Q: The target is a MoaD/ThiS family protein from Euryarchaeota, possibly just one domain, and the binder is an 84-residue minibinder.

Target: MVKVKLFANFREIAGKKEIEIDAKDTEELLEKLAKIYPEFKKLYDYAILMVNGNIAKSNVKLKKDDTVAIFPPLSGG

Starting binder: DNADEEELIELLEEAMNIFEEMREEKGSKEARRLLLDLIRRYMEKAEDPLKELVHMLIIVVEDWDFDDKEDADIIYDLFEKLAQ

Structure prediction before any mutation:
Amino acid sequence: MVKVKLFANFREIAGKKEIEIDAKDTEELLEKLAKIYPEFKKLYDYAILMVNGNIAKSNVKLKKDDTVAIFPPLSGG
Amino acid sequence: DNADEEELIELLEEAMNIFEEMREEKGSKEARRLLLDLIRRYMEKAEDPLKELVHMLIIVVEDWDFDDKEDADIIYDLFEKLAQ
Repeated sequence: MVKVKLFANFREIAGKKEIEIDAKDTEELLEKLAKIYPEFKKLYDYAILMVNGNIAKSNVKLKKDDTVAIFPPLSGG
Repeated sequence: DNADEEELIELLEEAMNIFEEMREEKGSKEARRLLLDLIRRYMEKAEDPLKELVHMLIIVVEDWDFDDKEDADIIYDLFEKLAQ
């Protein structure tokens, strides 16, 4: 299982700060999350993922017990 | 220019010091406010692509439960990327 840390709008939509998902890579992770929380998909165009502390610029393979942090689109502060 | 670069380094170092104190001791709303103030001042002078990292940092710091070590690890990793 991969631990997903949810921030900002993702946390608000899910009603929790984290969720565990079984996924082989970040593309599958995002697809599975959107099946659970359909509203996540509205945020995906500019979302940023960190895998084990590294920003994922493309699809990243995932292992058991990996941590993925997901951040919503960055709007001006 | 060198004046702006030096200011950015000082802001980042000060913010990292406050963050480390919050990690070692129980964080507080006042410490979070000071940390966010420094990070936002850094944001005003930063250029792309660093602004994306700073936005992520603001998000995590605002959402941070002070006893959540995974959030703290994420904050640490973002600071390290900014310090490169």

How does the starting design sit?

A: Structures and binding effects alike are computed here, not measured. The binder's third and fourth helices do the work. Its Met56, Ile59, Val60, Ile74 and Leu78 cover a hydrophobic patch around target Phe7, Ile48, Met50 and Phe71. Its Asp65, Asp68, Glu70 and Asp71 form salt bridges among target Lys3, Lys5 and Lys17.

Q: Does replacing two binder residues, D68N and I74V, weaken or strengthen the grip?

A: It is predicted to weaken it greatly, leaving no reliable pose. Asp68 pairs with target Lys5 and Lys17, and asparagine lacks its charge. Ile74 rests against target Lys5 and Phe7, and valine is a carbon shorter. Either loss could matter.

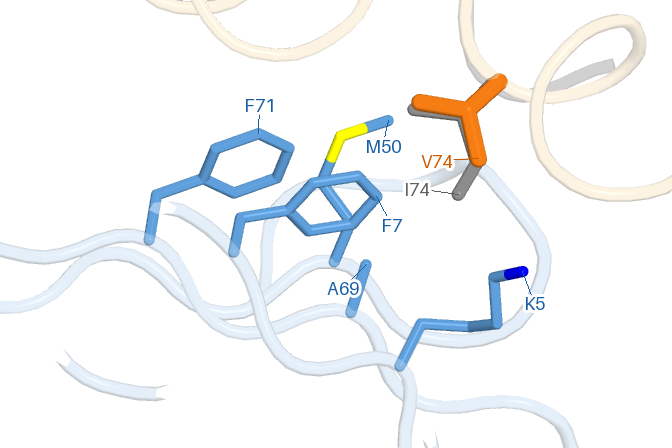
I74V near target Lys5, Phe7 and Phe71, with the old side chain gray, the new one orange and target residues blue. Here and below, any dashes link polar atoms that lie close in one sampled model; some don't hold up in repeat predictions, and the text doesn't count them.

Q: Should I prioritize a design with L53Y and D68E?

A: No, predicted binding falls. Tyr53 meets target Ile55, which leucine only grazes, but Glu68 keeps just the bridge to target Lys5. Binder Asp63 also loses its contacts with target Phe7, Ala8 and Arg11. The added packing seems not to cover these losses.

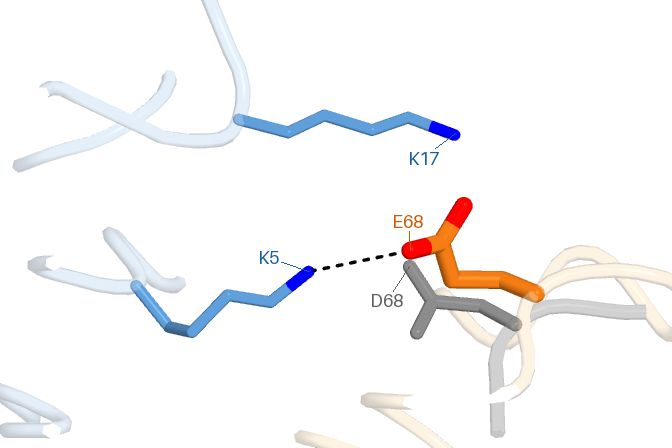
D68E with target Lys5 and Lys17.

Q: With E52D and D63L, would the binder hold on more firmly?

A: No, far less firmly in the prediction, with no dependable placement. Glu52 lies against target Ile48, and aspartate has less reach. Asp63 hydrogen-bonds to the backbone of target Ala8, which a leucine side chain cannot do.

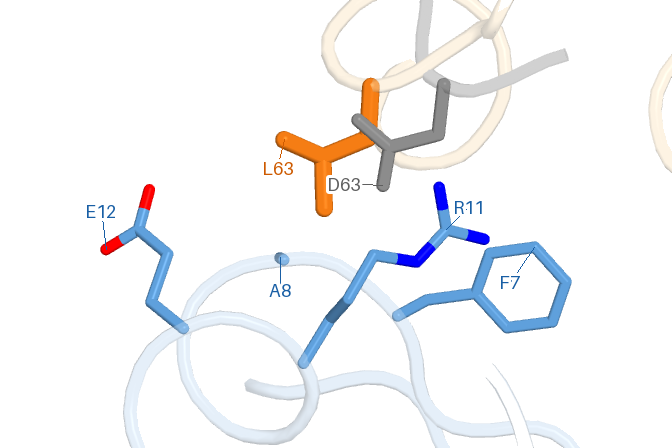
D63L with target Phe7, Ala8 and Arg11.

Q: Do D68E and D71S loosen or tighten the grip?

A: They loosen the modelled grip sharply. Ser71 gives up aspartate's salt bridge to target Lys5 and its packing on Phe7. Glu68 loses target Lys17 and comes near the like-charged Glu18. Binder Met56 and Asp63 shed contacts too, so the disturbance extends beyond the charged cluster.

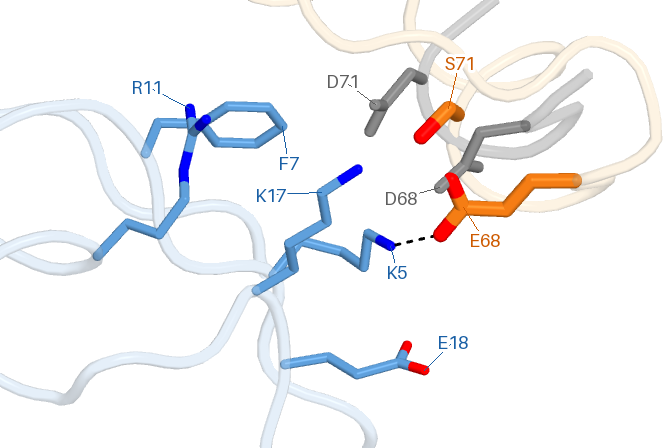
D68E and D71S with target Lys5, Phe7, Lys17 and Glu18.

Q: Is a design with H55N and D68Q worth prioritizing?

A: No, expected binding drops steeply, and the pose becomes uncertain. Asparagine offers target Leu74 less surface than the His55 ring does, while neutral glutamine cannot reproduce the two salt bridges of Asp68.

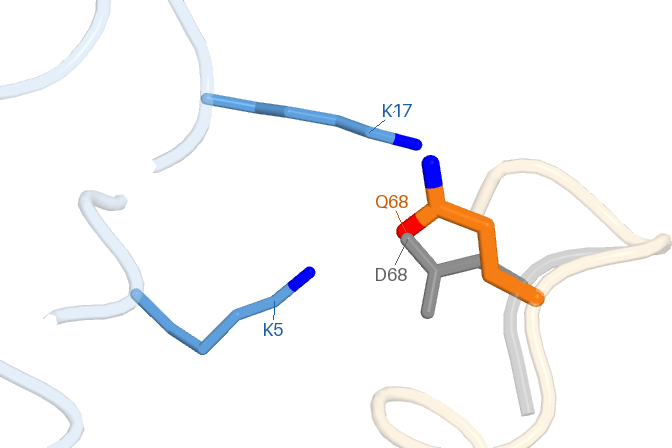
D68Q, laid onto the earlier design's pose, with target Lys5 and Lys17.

Q: Would H55L and D71F give a firmer hold?

A: No, a much weaker one is predicted. Leu55 still touches target Leu74, and binder Phe71 packs against target Lys5 and Phe7. But the salt bridge from position 71 is gone, as is the one from binder Asp68 to target Lys17. Nonpolar contact may be a poor substitute for charge here.

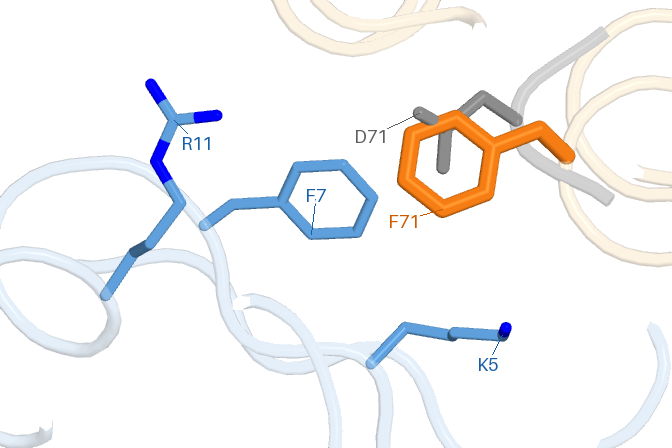
D71F with target Lys5, Phe7 and Arg11.

Q: Which way do H55F and V60I move the grip?

A: Toward much weaker predicted binding, without a trustworthy pose. His55 sits against target Leu74, and Val60 against Phe7 and Phe71. Both replacements add bulk, so crowding is plausible, though neither is examined alone.

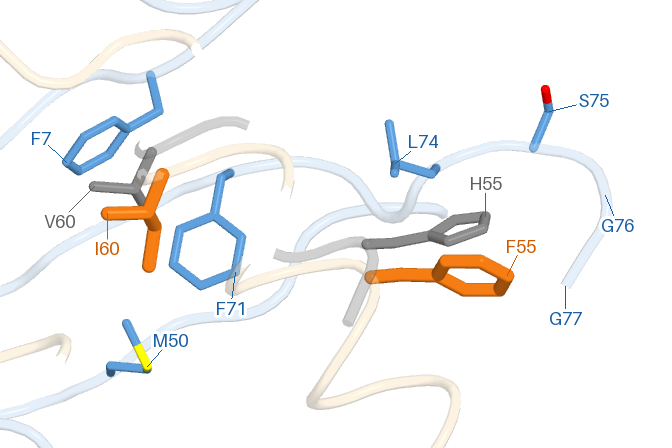
H55F and V60I with target Phe7, Phe71 and Leu74.

Q: Should D68E with K81E be a priority?

A: No, computed binding falls. Glu81 loses lysine's hydrogen bond to the backbone of target Gly53, Glu68 only brushes target Lys5, and binder Asp63 loses contacts. All three designs with Glu68 lack the bridge to target Lys17, suggesting that this loop needs aspartate's shorter length as well as its charge.

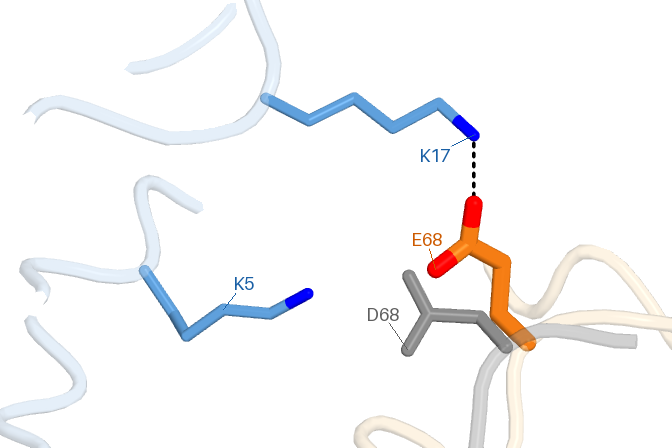
D68E beside target Lys5 and Lys17.

Q: If the binder carried D63Y and I74G, would it hold more firmly?

A: No, far less firmly by prediction, and no clear pose emerges. Tyrosine puts a large ring where Asp63 meets the backbone of target Ala8. Glycine removes the side chain covering target Lys5 and Phe7, and tends to destabilize helices.

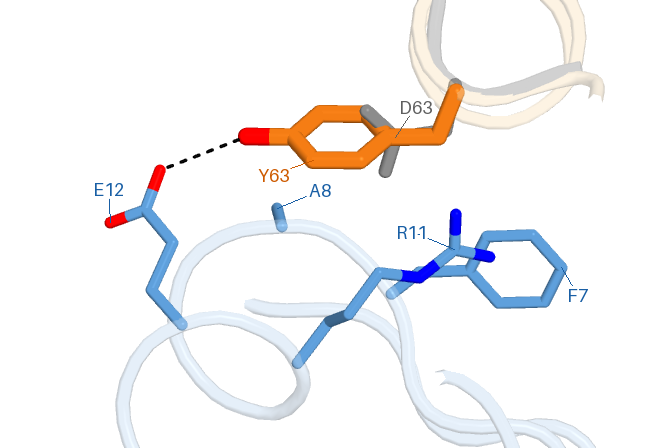
D63Y with target Phe7, Ala8 and Arg11.

Q: Do D48P and D63Q weaken or strengthen the grip?

A: They strengthen the predicted grip, and this design becomes the running best. Like aspartate, Gln63 hydrogen-bonds to the backbone of target Ala8 and, through its own backbone, to Arg11, though it loses the packing on Phe7. Binder position 48 has no lasting target contact with either residue. The contacts do not explain the gain, and neither replacement can be credited alone.

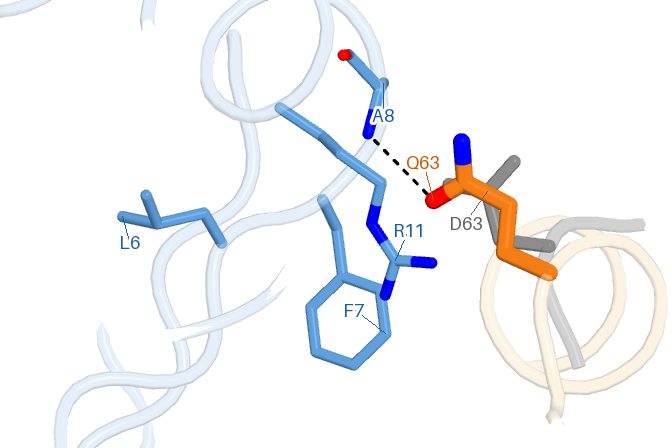
D63Q with target Phe7, Ala8 and Arg11.

Q: Building on that, should I prioritize D68F with I74L?

A: No, predicted binding plunges and the placement is unreliable. Phenylalanine removes the charge facing target Lys5 and Lys17. Leucine matches Ile74 in size but branches differently, which might alter its fit against target Phe7.

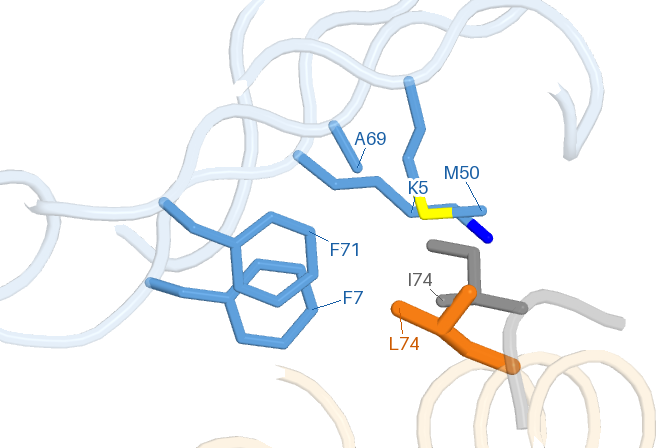
I74L with target Lys5, Phe7 and Phe71.

Q: Would the binder hold more firmly with L53F and L78Y?

A: No, much less firmly, in a prediction that settles on no pose. Leu53 only skims target Ile55, while Leu78 lies against Met50. Two aromatic rings may be too much to accommodate.

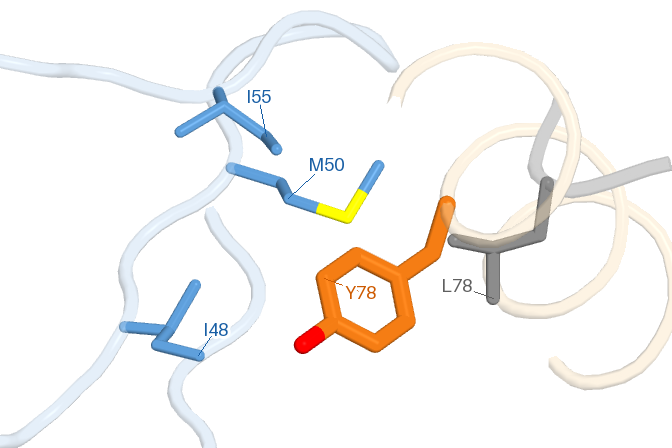
L78Y with target Ile48, Met50 and Ile55.

Q: Is the grip weaker or stronger with E52Q and V60A?

A: Stronger, as modelled, making this the running best. Gln52 keeps glutamate's contacts with target Ile48 and Leu74, adds Pro73, and hydrogen-bonds to the Leu74 backbone, helped perhaps by an amide that can donate where a carboxylate cannot. Ala60 gives up target Phe7 but keeps Phe71. Binder Met43, Ile59 and Ile74 gain contacts with target Leu74, Pro72 and Phe71 respectively, so the smaller residue may let the helices settle closer.

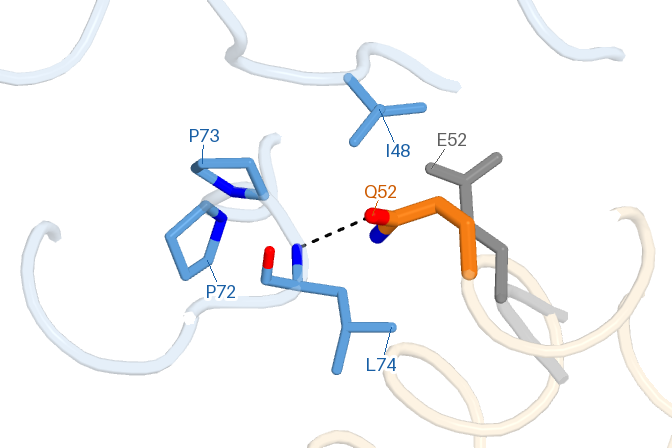
E52Q with target Ile48, Pro73 and Leu74.

Q: Do Q52V and D77L deserve priority next?

A: No, expected binding falls a long way, with no convincing pose. Valine cannot make glutamine's hydrogen bond to target Leu74, and leucine adds bulk where Asp77 meets target Gly53.

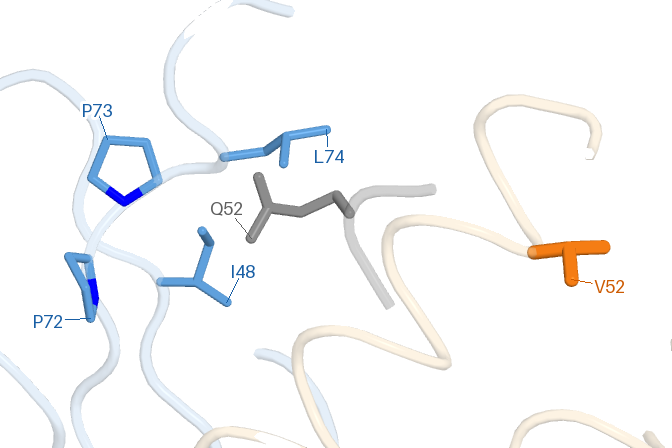
Q52V, laid onto the earlier design's pose, with target Ile48, Pro73 and Leu74.

Q: Would E70D and D77A make the hold firmer?

A: Yes, a firmer hold is predicted, and both join the running best. Asp70 retains the salt bridge to target Lys3 and the packing on Lys5, although it sits near the negative Glu18. Ala77 still touches target Gly53. Alanine favors helices and spares an acid from lying against glycine, which may help, but the contacts show no clear gain.

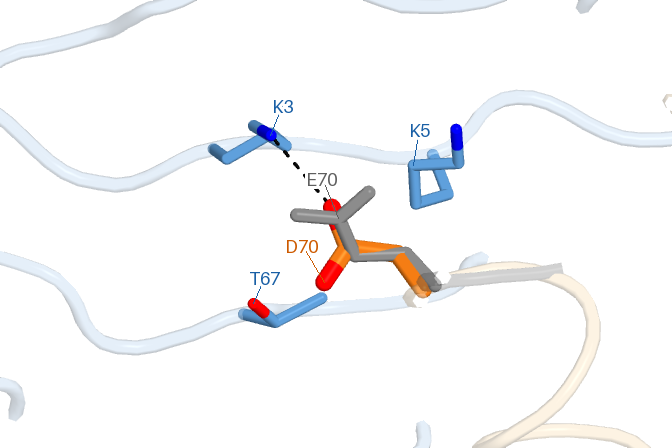
E70D with target Lys3, Lys5 and Thr67.

Q: Do H55Q and V61A weaken or strengthen the grip?

A: They weaken it greatly in the prediction, leaving the pose in doubt. Glutamine removes the ring against target Leu74. Val61 makes no regular target contact, so alanine there might act through the binder's own packing.

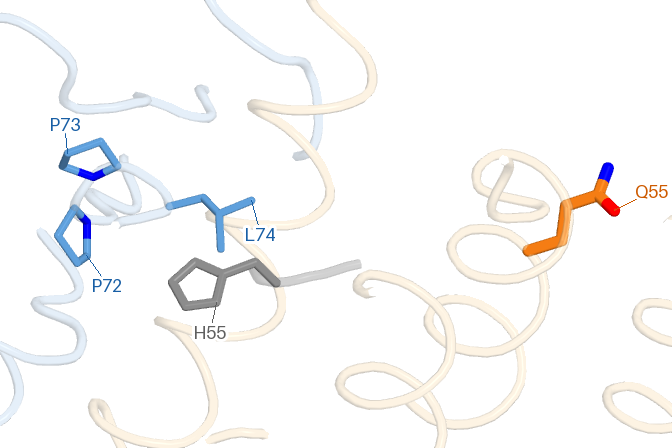
H55Q, laid onto the earlier design's pose, with target Pro72, Pro73 and Leu74.

Q: Should I prioritize the design with Q52L and D70S?

A: No, modelled binding drops heavily, and no pose is credible. Each replacement removes a polar partner: leucine cannot hydrogen-bond to the backbone of target Leu74, and serine cannot form a salt bridge with target Lys3.

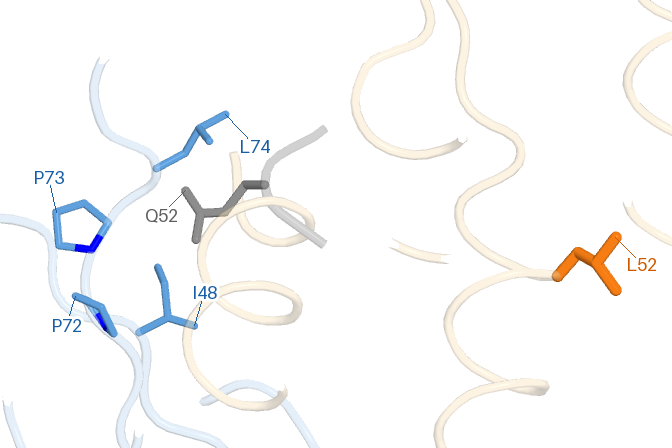
Q52L, laid onto the earlier design's pose, with target Ile48, Pro73 and Leu74.

Q: With E24A and R33Q, would the binder hold more firmly?

A: No, about as firmly as before by prediction, so the running best stays. These positions, in the binder's first and second helices, have no sustained contact with the target before or after.

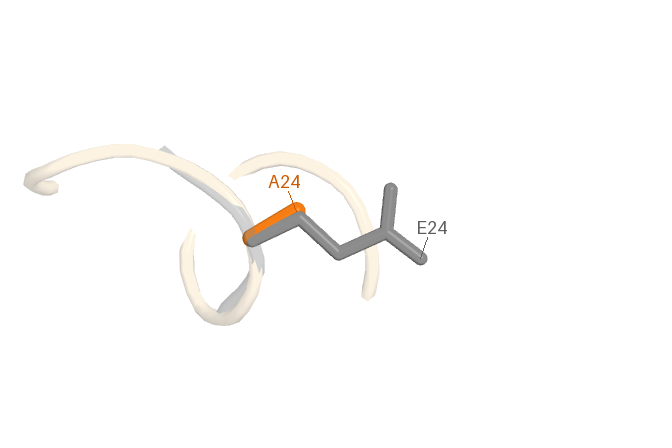
E24A, with no target residue close enough to be drawn.

Q: Do A77L and L78S loosen or tighten the grip?

A: They loosen the predicted grip severely, with no secure pose. Leucine may crowd target Gly53, while serine takes away the hydrophobic cover that Leu78 gives target Met50.

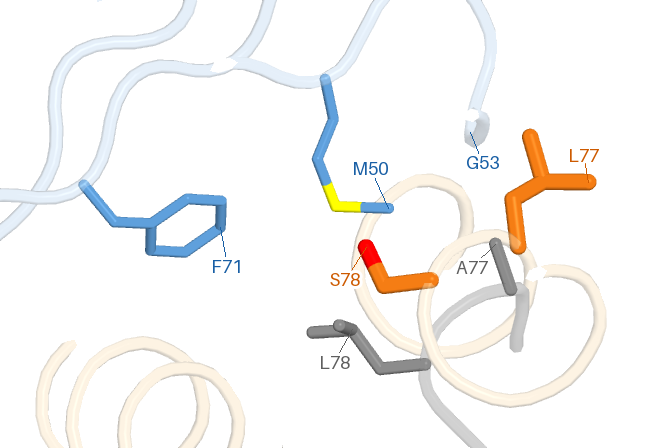
A77L and L78S with target Met50, Gly53 and Phe71.

Q: Which design is best overall?

A: The one carrying D48P, E52Q, V60A, D63Q, E70D and D77A. It has a confidently modelled interface and far better predicted binding than the start.

Final binder: DNADEEELIELLEEAMNIFEEMREEKGSKEARRLLLDLIRRYMEKAEPPLKQLVHMLIIAVEQWDFDDKDDADIIYALFEKLAQ

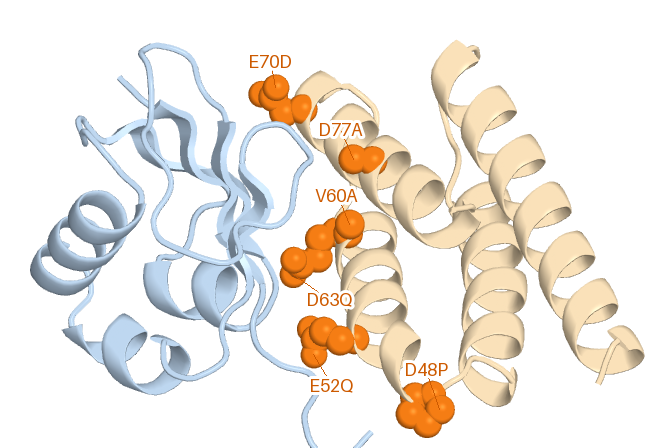
The final complex, with the target pale blue, the binder pale orange and side chains that differ from the start as orange spheres.

Q: What does this target want from a binder?

A: The predictions favor a hydrophobic center, with binder Met56, Ile59, Ile74 and Leu78 over the patch of target Phe7, Ile48, Met50 and Phe71, and small alanines at 60 and 77. At the rim, they favor Gln52 and Gln63 for hydrogen bonds to the backbone of target Leu74 and Ala8, and His55 against that leucine. Aspartates at binder positions 65, 68, 70 and 71 meet target Lys3, Lys5 and Lys17.

Since replacements come in pairs, individual effects remain inferences. Still, the predictions argue against replacing His55, Asp68 or Ile74, removing charge at 70 or 71, putting hydrophobic side chains at 52 or 63, adding bulk at 60 or 77, and trading Leu78 for serine or tyrosine.